The surface this binder covered lay on the catalytic subunit of molybdopterin synthase, where the face of a helix met a short loop and neighbouring strands.

The target's sequence was: MEVLIKIKDTITVQEALDFIHTPECGGEVIFAGTVRNHTKQQPVTKLFYECYEEMALLEMHKIAQQVQEKWDVKKLAMLHAIGDKYPGELAVVIAVSSAHRGIAFDACEYTIDTLKETVPIWKKEFFDVEI

The starting design, a 94-residue minibinder, was: GPLKEAKEYFEAKDPSEDEDKAIEILKEALGIDKEEIAEKIAKLKEIKDEEEMKELFKEIIDDLKKEGYKPEELLVALAFFVKMKKAKGFKGFQ

Predicted complex (target, then binder):
């Protein structure tokens, strides 16, 4: 299994798609996590993402190893944003390619669920933003 | 070695929910000798709010980094935190 794992200010769906796209796979699943404009009925004007990058990257690579042990995934991308993110912007992209779609859906869901549970990326919510 | 054994304990699928045992295992595995850090680790047991628990853990990791702990040692602390979080029924970082 080939992996692309990055934490950076700006992420794109296209970078993840370009990495996972391969003629040997007929199943491609992409999850795009975006910033919502509210949390628990409170309007959100931005989120701030921060992490200890080395620690977070090591944990993301551990998730990739777990995926490889569970499924015949060919390629897996995990891209996570850091810094200020505004409503509608990308916070996370998970992309999976496999021979058929069933594995890609299962592995994608496991990856995003586990990332949110175990990867130490803290988000801070803001309700007022000055420009 | 003792770091690997501690990590395996925290990641075990058998749900031991003895918080005091988990705290002592972490302190021993990392050689925690600073009272301020030990007190923060013990306080995780008392936290009822998920966001407050995540902020306290961030403080603990900051303190461990300042004391010169290596990334593999910080990952043992992460495994401990995930175990403590699950014992309280909390869902995750995000």
């Amino acid at each position: 299994m080939e992996v692309l794992i990055k934490i950076k200010d700006t992420i794109t769906v296209q970078e993840a798609l370009d990495f996972i796209h391969t003629p040997e796979c007929g199943g491609e699943v992409i999850f795009a996590g975006t910033v919502r404009n509210h949390t628990k009925q409170q309007p959100v004007t931005k989120l701030f993402y921060e992490c200890y990058e080395e620690m977070a990257l090591l944990e993301m690579h551990k998730i990739a190893q777990q995926v490889q042990e569970k499924w015949d995934v060919k390629k897996l991308a995990m891209l996570h944003a850091i810094g200020d993110k505004y409503p509608g912007e990308l916070a996370v992209v998970i992309a999976v390619s496999s021979a058929h779609r069933g594995i890609a859906f299962d592995a994608c869901e496991y990856t995003i669920d586990t990332l949110k549970e175990t990867v130490p990326i803290w988000k801070k919510e803001f309700f007022d933003v000055e420009i | 070695g003792p770091l690997k054994e501690a990590k395996e304990y925290f990641e075990a699928k058998d749900p031991s929910e003895d918080e005091d045992k988990a705290i002592e295992i972490l302190k021993e595995a990392l050689g925690i000798d600073k009272e301020e850090i030990a007190e923060k680790i013990a306080k995780l047991k008392e936290i009822k709010d998920e966001e407050e628990m995540k902020e306290l853990f961030k403080e603990i990791i900051d303190d461990l980094k300042k004391e010169g702990y290596k990334p593999e040692e910080l990952l043992v602390a992460l495994a401990f935190f995930v175990k403590m979080k699950k014992a309280k029924g909390f869902k995750g970082f995000q």

The binder's fourth helix lay against the target's Tyr52 and Trp122, its fifth crossed Met55 and Pro120, and its tail followed the target from Lys116 to Trp122. Every structure and outcome here was computed, and none was measured at the bench. A script chose the swaps and made each variant from the best design so far, the current lead. Swapped residues always belonged to the binder.

## Variant 1: Positions 71 and 78

We began with Pro71 to His and Leu78 to Glu, both in the fifth helix. The proline had rested on target Glu54, and the leucine on target Glu59 and Pro120. The predicted outcome was a large loss of binding. No reliable pose emerged, though putting a charge against the nonpolar ring of Pro120 was a plausible cost.

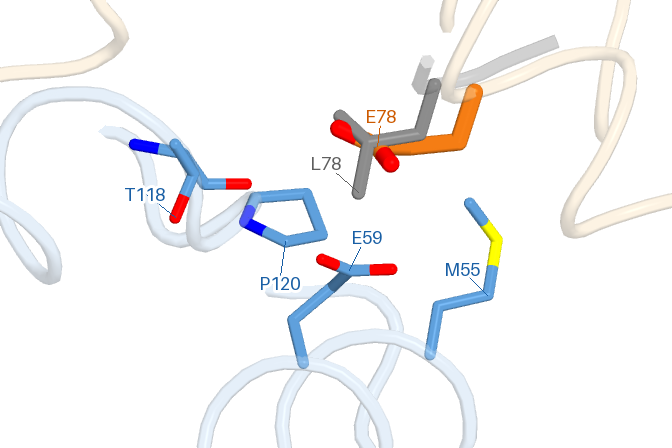
Leu78 to Glu, with the old side chain gray, the new one orange, and target Met55, Glu59, Thr118 and Pro120 blue. Dashes in these pictures mark polar contacts in a single prediction; some don't hold up in repeat predictions, and the text doesn't count them.

## Variant 2: Positions 91 and 93

Next came Lys91 to Tyr and Phe93 to Ile, in the tail. Lys91 had grazed target Glu117, while Phe93 covered target Thr118, Val119, Pro120 and Trp122 and bonded backbone to backbone with Lys116. Taken together, the swaps appeared to disfavor predicted binding. Tyr91 found no lasting partner. Ile93 kept the packing but lost the hydrogen bond, and binder Gln94 lost its bond to target His80, suggesting a less well seated tail.

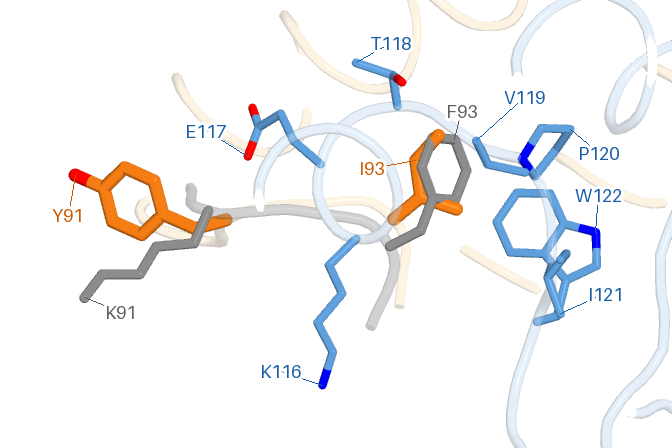
Phe93 to Ile and Lys91 to Tyr, beside target Lys116 through Trp122.

## Variant 3: Positions 37, 58 and 93

This variant combined Ile37 to Leu, Lys58 to Gln and Phe93 to Tyr. Ile37 had no regular target contact, Lys58 formed a salt bridge with target Glu50, and both Lys58 and Phe93 touched target Trp122. Under these swaps, modelled binding was far worse, and the binder's placement was uncertain. Either the missing charge or a hydroxyl on a nonpolar patch could have contributed.

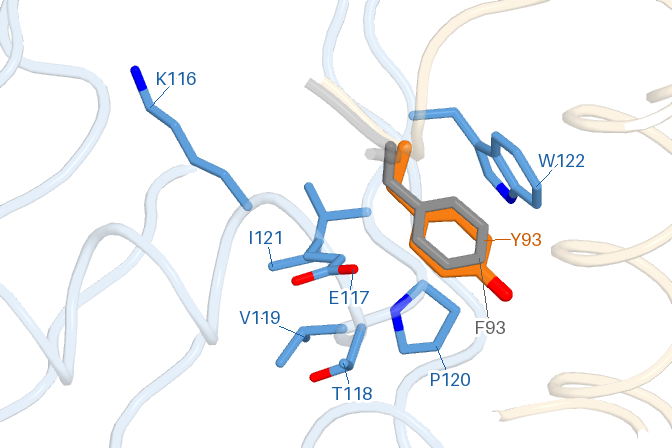
Phe93 to Tyr, beside target Lys116 through Trp122.

## Variant 4: Positions 11, 75 and 91

Here the swaps were Glu11 to Gln, Leu75 to Arg and Lys91 to Tyr. On the target, Glu11 had paired with Lys62, Leu75 had leaned on Leu58, and Lys91 had brushed Glu117. With these changes, predicted affinity slipped. There was no trustworthy complex to inspect, but arginine seemed a poor partner for the target's leucine.

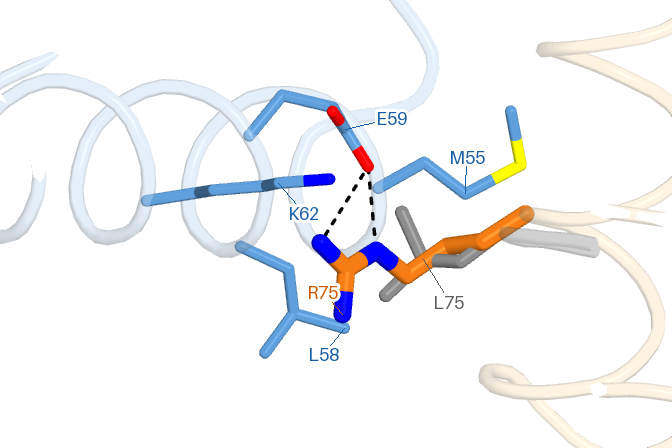
Leu75 to Arg, with target Met55, Leu58, Glu59 and Lys62.

## Variant 5: Positions 57, 82 and 94

Then came Phe57 to Val, Val82 to Ser and Gln94 to Tyr. Phe57 had touched target Trp122, Val82 had touched target Thr118, and Gln94 had hydrogen-bonded to target His80 and the Lys116 backbone. The computed effect was unfavorable for binding. The pose was unresolved, so lost packing from the smaller side chains remained only a guess.

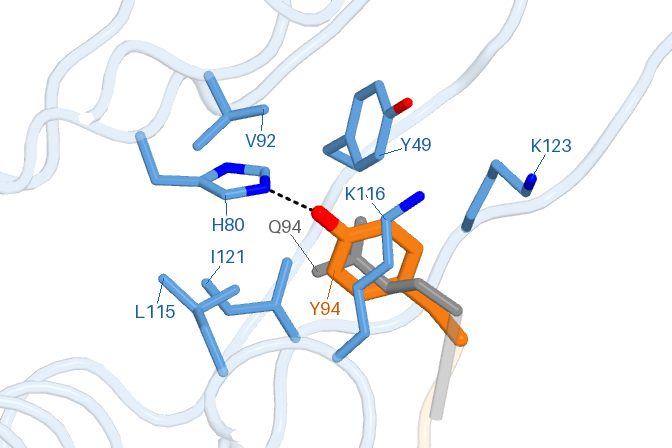
Gln94 to Tyr, with target residues including His80, Lys116 and Ile121.

## Variant 6: Position 71

Pro71 to His now came alone, replacing the ring that sat on target Glu54. The outcome was a predicted loss of binding, with no dependable pose. Proline often suits the start of a helix, and its compact shape may have mattered here. The drop was smaller than in variant 1, suggesting that Leu78 to Glu had added harm there.

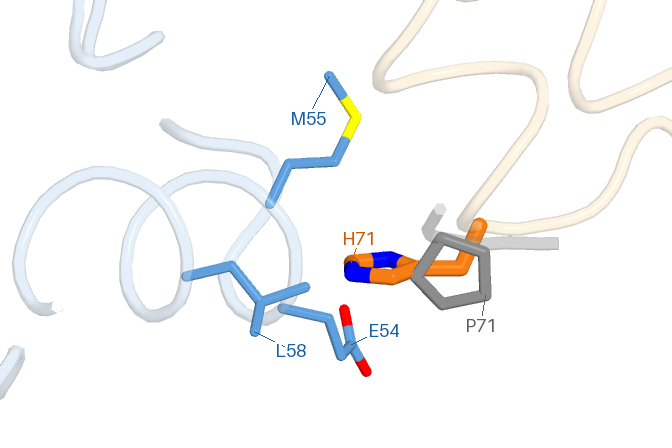
Pro71 to His, with target Glu54, Met55 and Leu58.

## Variant 7: Positions 47 and 93

Ile47 to Ala accompanied Phe93 to Tyr. Ile47 lay in a loop without sustained target contact, whereas Phe93 covered the patch around target Pro120. The pair appeared to weaken modelled binding, and the binder could not be placed with confidence. Tyrosine's hydroxyl was again a suspect, though trimming Ile47 might have loosened the binder's own fold.

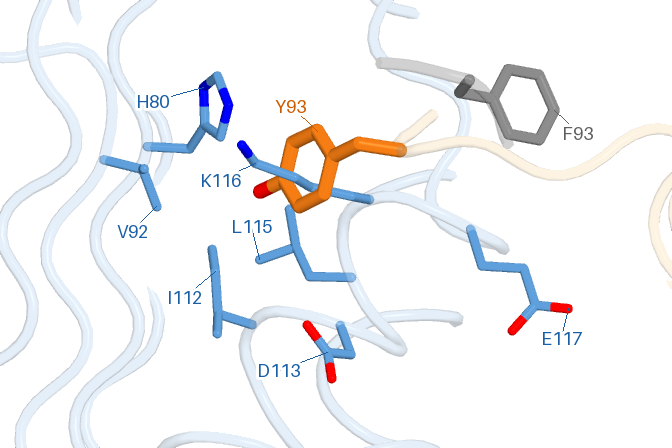
Phe93 to Tyr, laid onto the earlier design's pose, with target residues including His80, Leu115, Lys116 and Glu117.

## Variant 8: Positions 78 and 93

Leu78 to Phe accompanied Phe93 to Met. Both old residues had touched target Pro120, with Leu78 also reaching Glu59 and Phe93 reaching Trp122. Under these swaps, predicted binding was better, and this became the current lead.

Phe78 now lay against target Tyr52, Met55, Pro120 and Trp122. Met93 kept its predecessor's contacts and added packing and a backbone hydrogen bond with target Glu117. The ring probably filled the nonpolar centre more fully while flexible methionine let the tail settle, although neither swap was tested alone. Elsewhere, target Glu59 gained a salt bridge with binder Lys7 but also came close to binder Glu11.

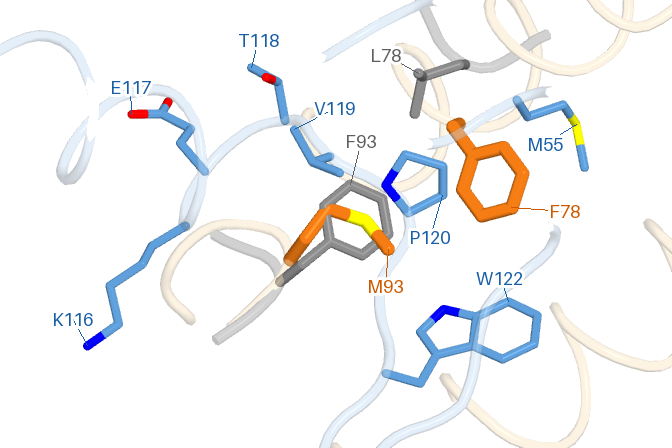
Phe93 to Met and Leu78 to Phe, with target residues including Met55, Glu117, Pro120 and Trp122.

## Variant 9: Positions 54, 61 and 62

The fourth helix received Lys54 to Ala, Ile61 to Val and Asp62 to Asn. Lys54 had lain along target Trp122 and bonded to the Lys123 backbone, while the others contacted target Tyr52. With these swaps, computed affinity fell. Val61 and Asn62 preserved the Tyr52 contacts, but Ala54 no longer held the target, making that truncation the likeliest cause.

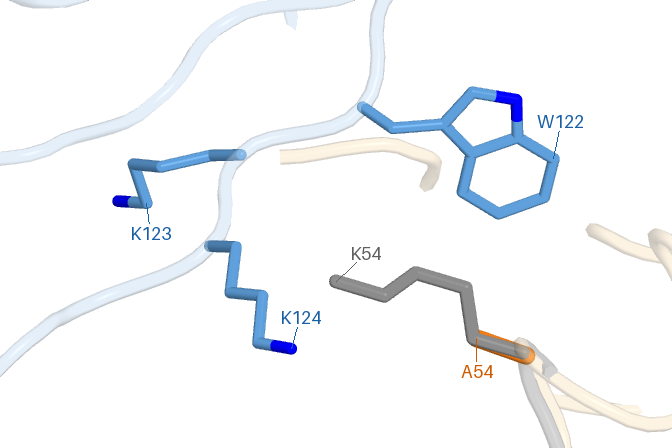
Lys54 to Ala, with target Trp122, Lys123 and Lys124.

## Variant 10: Positions 54, 62 and 65

The same helix then received Lys54 to Arg, Asp62 to Ala and Lys65 to Ile. Lys54 had engaged target Trp122 and Lys123, Asp62 had hydrogen-bonded to target Tyr52, and Lys65 had rested on that tyrosine. The predicted effect was favorable for binding, and all three swaps entered the current lead. Arg54 kept the lysine's contacts, Ala62 lost the bond, and Ile65 only skimmed Tyr52. These contacts did not explain the gain.

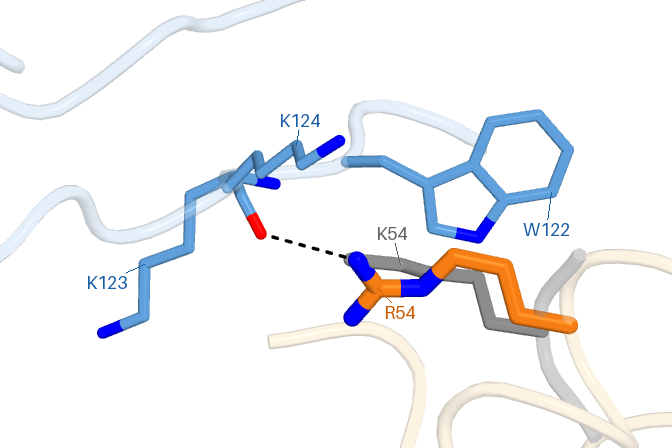
Lys54 to Arg, with target Trp122, Lys123 and Lys124.

## Variant 11: Position 11

Glu11 to Leu changed a residue in the first helix whose negative charge sat near target Glu59. The outcome was a predicted gain in binding, and the swap was carried forward. Leu11 settled on target Thr118, binder Leu75 reached target Glu59, and binder Glu51 paired with target Lys124. Trading charge repulsion for nonpolar contact probably helped.

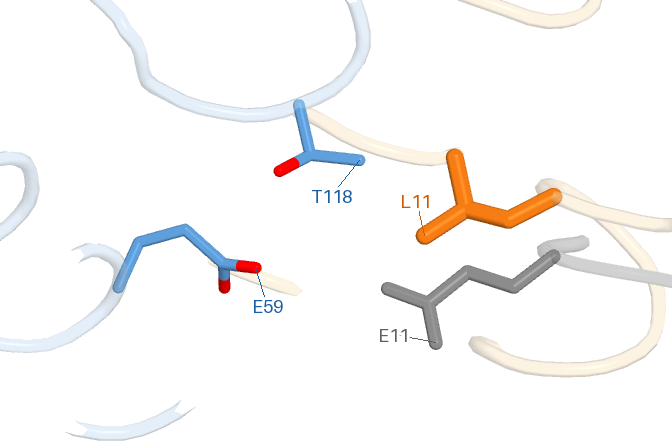
Glu11 to Leu, with target Glu59 and Thr118.

## Variant 12: Position 75

Leu75 to Glu altered a residue by now nestled among target Met55, Leu58, Glu59, Lys62 and Pro120. Taken on its own, the swap appeared to disfavor binding strongly in the prediction. Glu75 kept Met55 and formed a salt bridge with Lys62, but gave up the other packing and sat near negatively charged Glu59. The bridge apparently could not repay those costs.

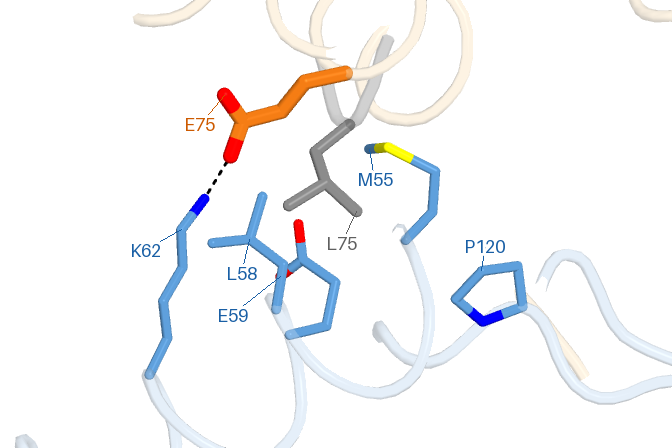
Leu75 to Glu, with target Met55, Leu58, Glu59, Lys62 and Pro120.

## Variant 13: Positions 54, 65 and 75

This variant joined Arg54 to Phe, Ile65 to Lys and Leu75 to Glu. Arg54 had held target Trp122 and Lys123, Ile65 had grazed target Tyr52, and Leu75 had sat against the target helix. Under these swaps, expected binding was far worse, with no credible pose. Given variant 12, the glutamate alone could have been enough.

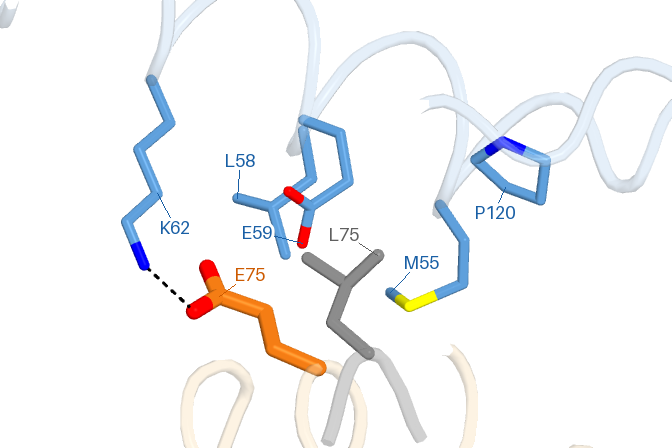
Leu75 to Glu, among target Met55, Leu58, Glu59, Lys62 and Pro120.

## Variant 14: Positions 58, 65 and 82

Next were Lys58 to Gln, Ile65 to Glu and Val82 to Gln. Lys58 had engaged target Glu50 and Trp122, while Ile65 and Val82 only brushed target Tyr52 and Glu117, respectively. Predicted affinity dropped sharply, and no clear arrangement emerged. As in variant 3, losing the Glu50 salt bridge was a possible cause, but it was never isolated.

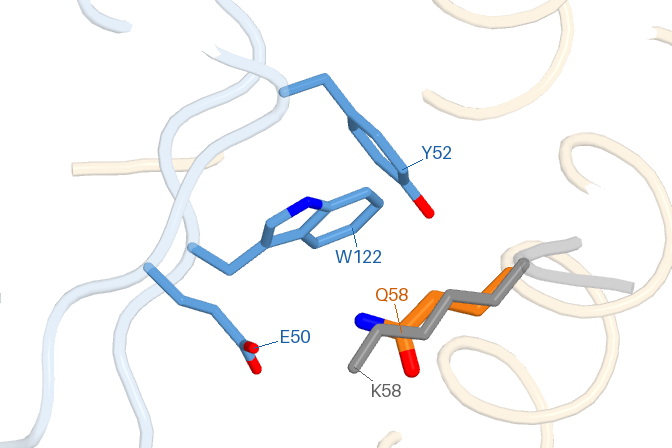
Lys58 to Gln, with target Glu50, Tyr52 and Trp122.

## Variant 15: Positions 54, 71 and 93

Here we had Arg54 to Leu, Pro71 to Glu and Met93 to Tyr. On the target, Arg54 had held Trp122 and Lys123, Pro71 had touched Glu54 and Met55, and Met93 had covered the Pro120 patch. The computed effect was strongly unfavorable for binding. Leu54 lost the Lys123 bond, Glu71 exchanged Glu54 for Leu58, and Tyr93 kept its backbone bonds but stopped packing against Glu117. Several disturbances may have added up.

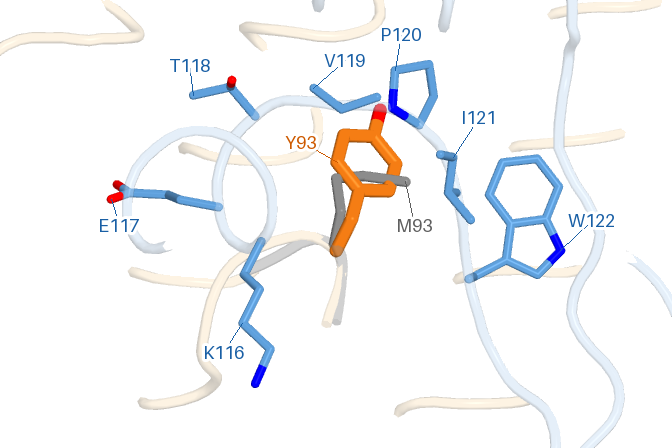
Met93 to Tyr, beside target Lys116 through Trp122.

## Variant 16: Position 54

Arg54 to Leu then came alone, at the contact with target Trp122 and the Lys123 backbone. The modelled outcome was a loss of binding, milder than in variant 15. Leucine still touched Trp122, but its side chain could not donate a hydrogen bond, and binder Phe57 and Leu75 also lost packing. The position seemed to need both length and a polar tip.

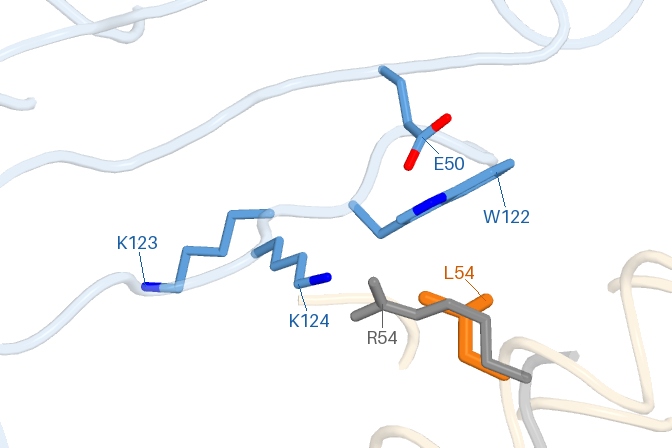
Arg54 to Leu, with target Glu50, Trp122, Lys123 and Lys124.

## Variant 17: Position 75

Leu75 to Phe put an aromatic ring where leucine had met the target helix and Pro120. By itself, this swap appeared to weaken predicted binding greatly. No convincing pose was found. Since phenylalanine is also nonpolar, its size or shape was the likely difficulty.

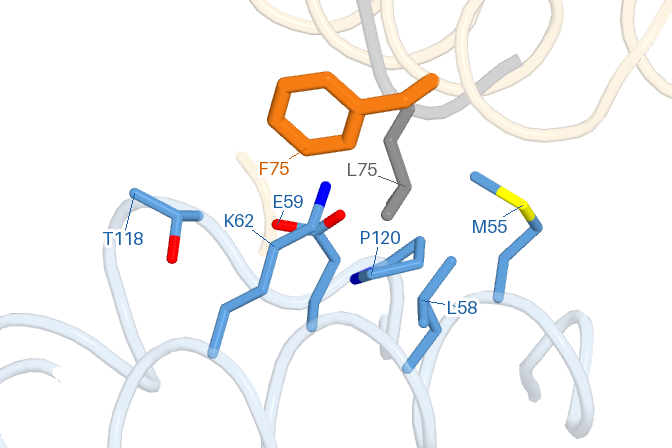
Leu75 to Phe, with target Met55, Leu58, Glu59, Lys62, Thr118 and Pro120.

## Variant 18: Positions 72 and 78

Glu72 to Ala came with Phe78 to Trp. Glu72 had formed a salt bridge with target Lys62, and Phe78 had touched target Tyr52, Met55, Pro120 and Trp122. Under this pair, computed binding was far worse. The bridge vanished, and Trp78 left Tyr52 and Met55 while bonding to the target's Thr118 backbone. Binder Met93 lost its backbone bonds, so the larger ring may have crowded the tail, though the lost charge could also have mattered.

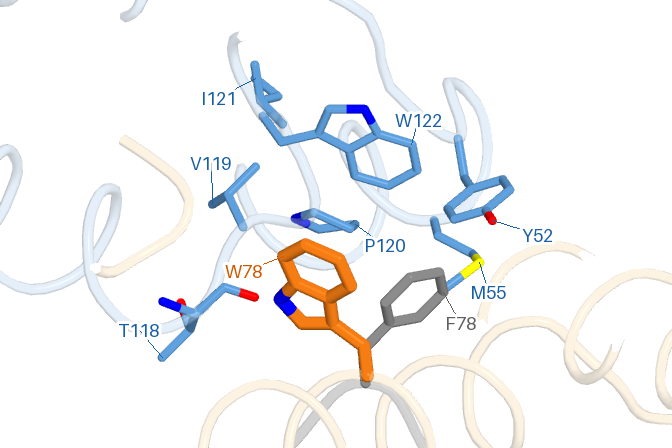
Phe78 to Trp, with target Tyr52, Met55 and Thr118 through Trp122.

## Variant 19: Position 75

Leu75 to Arg replaced the leucine lying among target Met55, Leu58, Glu59, Lys62 and Pro120. With this swap, predicted affinity fell steeply, and the pose was left in doubt. A long, charged side chain probably fitted this snug site poorly, even with Glu59 nearby as a potential partner.

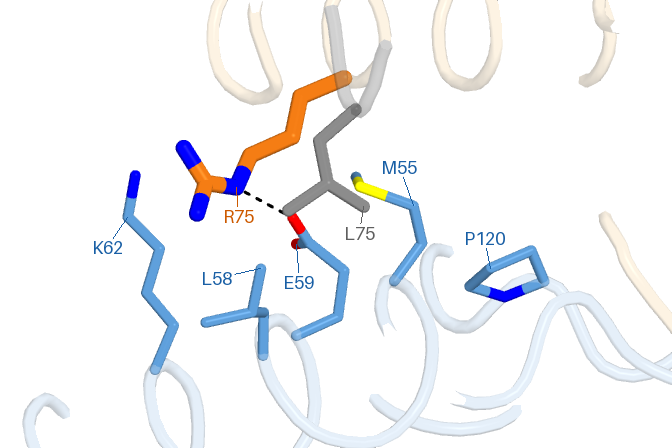
Leu75 to Arg, with target Met55, Leu58, Glu59, Lys62 and Pro120.

## What the predictions favored

The best design was variant 11, with far better predicted binding than the start. It carried Glu11 to Leu, Lys54 to Arg, Asp62 to Ala, Lys65 to Ile, Leu78 to Phe and Phe93 to Met.

Its sequence was: GPLKEAKEYFLAKDPSEDEDKAIEILKEALGIDKEEIAEKIAKLKEIKDEEEMRELFKEIIADLIKEGYKPEELLVAFAFFVKMKKAKGFKGMQ

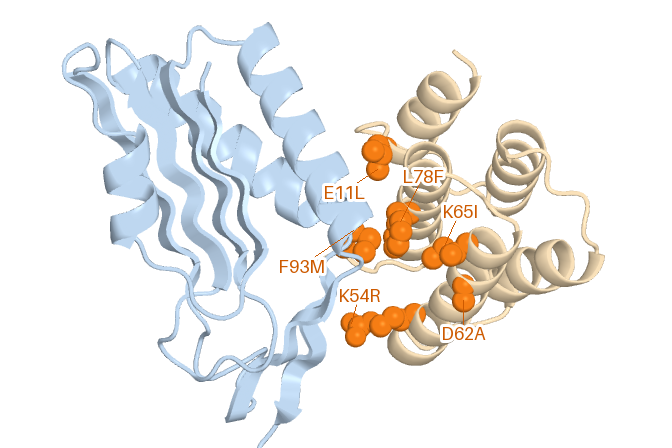
The whole final complex, with the target pale blue, the binder pale orange and side chains that differ from the start as orange spheres.

The predictions favored a closely fitted nonpolar centre over the target's Met55, Pro120 and Trp122. On the binder, that meant leucine at 75 and the pairing of phenylalanine at 78 with methionine at 93, supported by proline at 71 and by leucine in place of an acid at 11.

Around that centre, they favored a long hydrogen-bond donor at binder position 54, arginine or lysine, reaching the target's Lys123 backbone. The best design also kept its tail bonded to the backbone of target Lys116 and Glu117, and paired its Lys58 and Glu72 with target Glu50 and Lys62, though those salt bridges were never tested separately.

The clearest things to avoid were a charge or a phenylalanine ring at 75, histidine at 71 and leucine at 54. Glutamate or tryptophan at 78 and tyrosine or isoleucine at 93 were also suspect, but were seen only alongside other swaps. Overall, the predictions favored side chains that fitted the centre while leaving the surrounding hydrogen bonds to the target's backbone intact.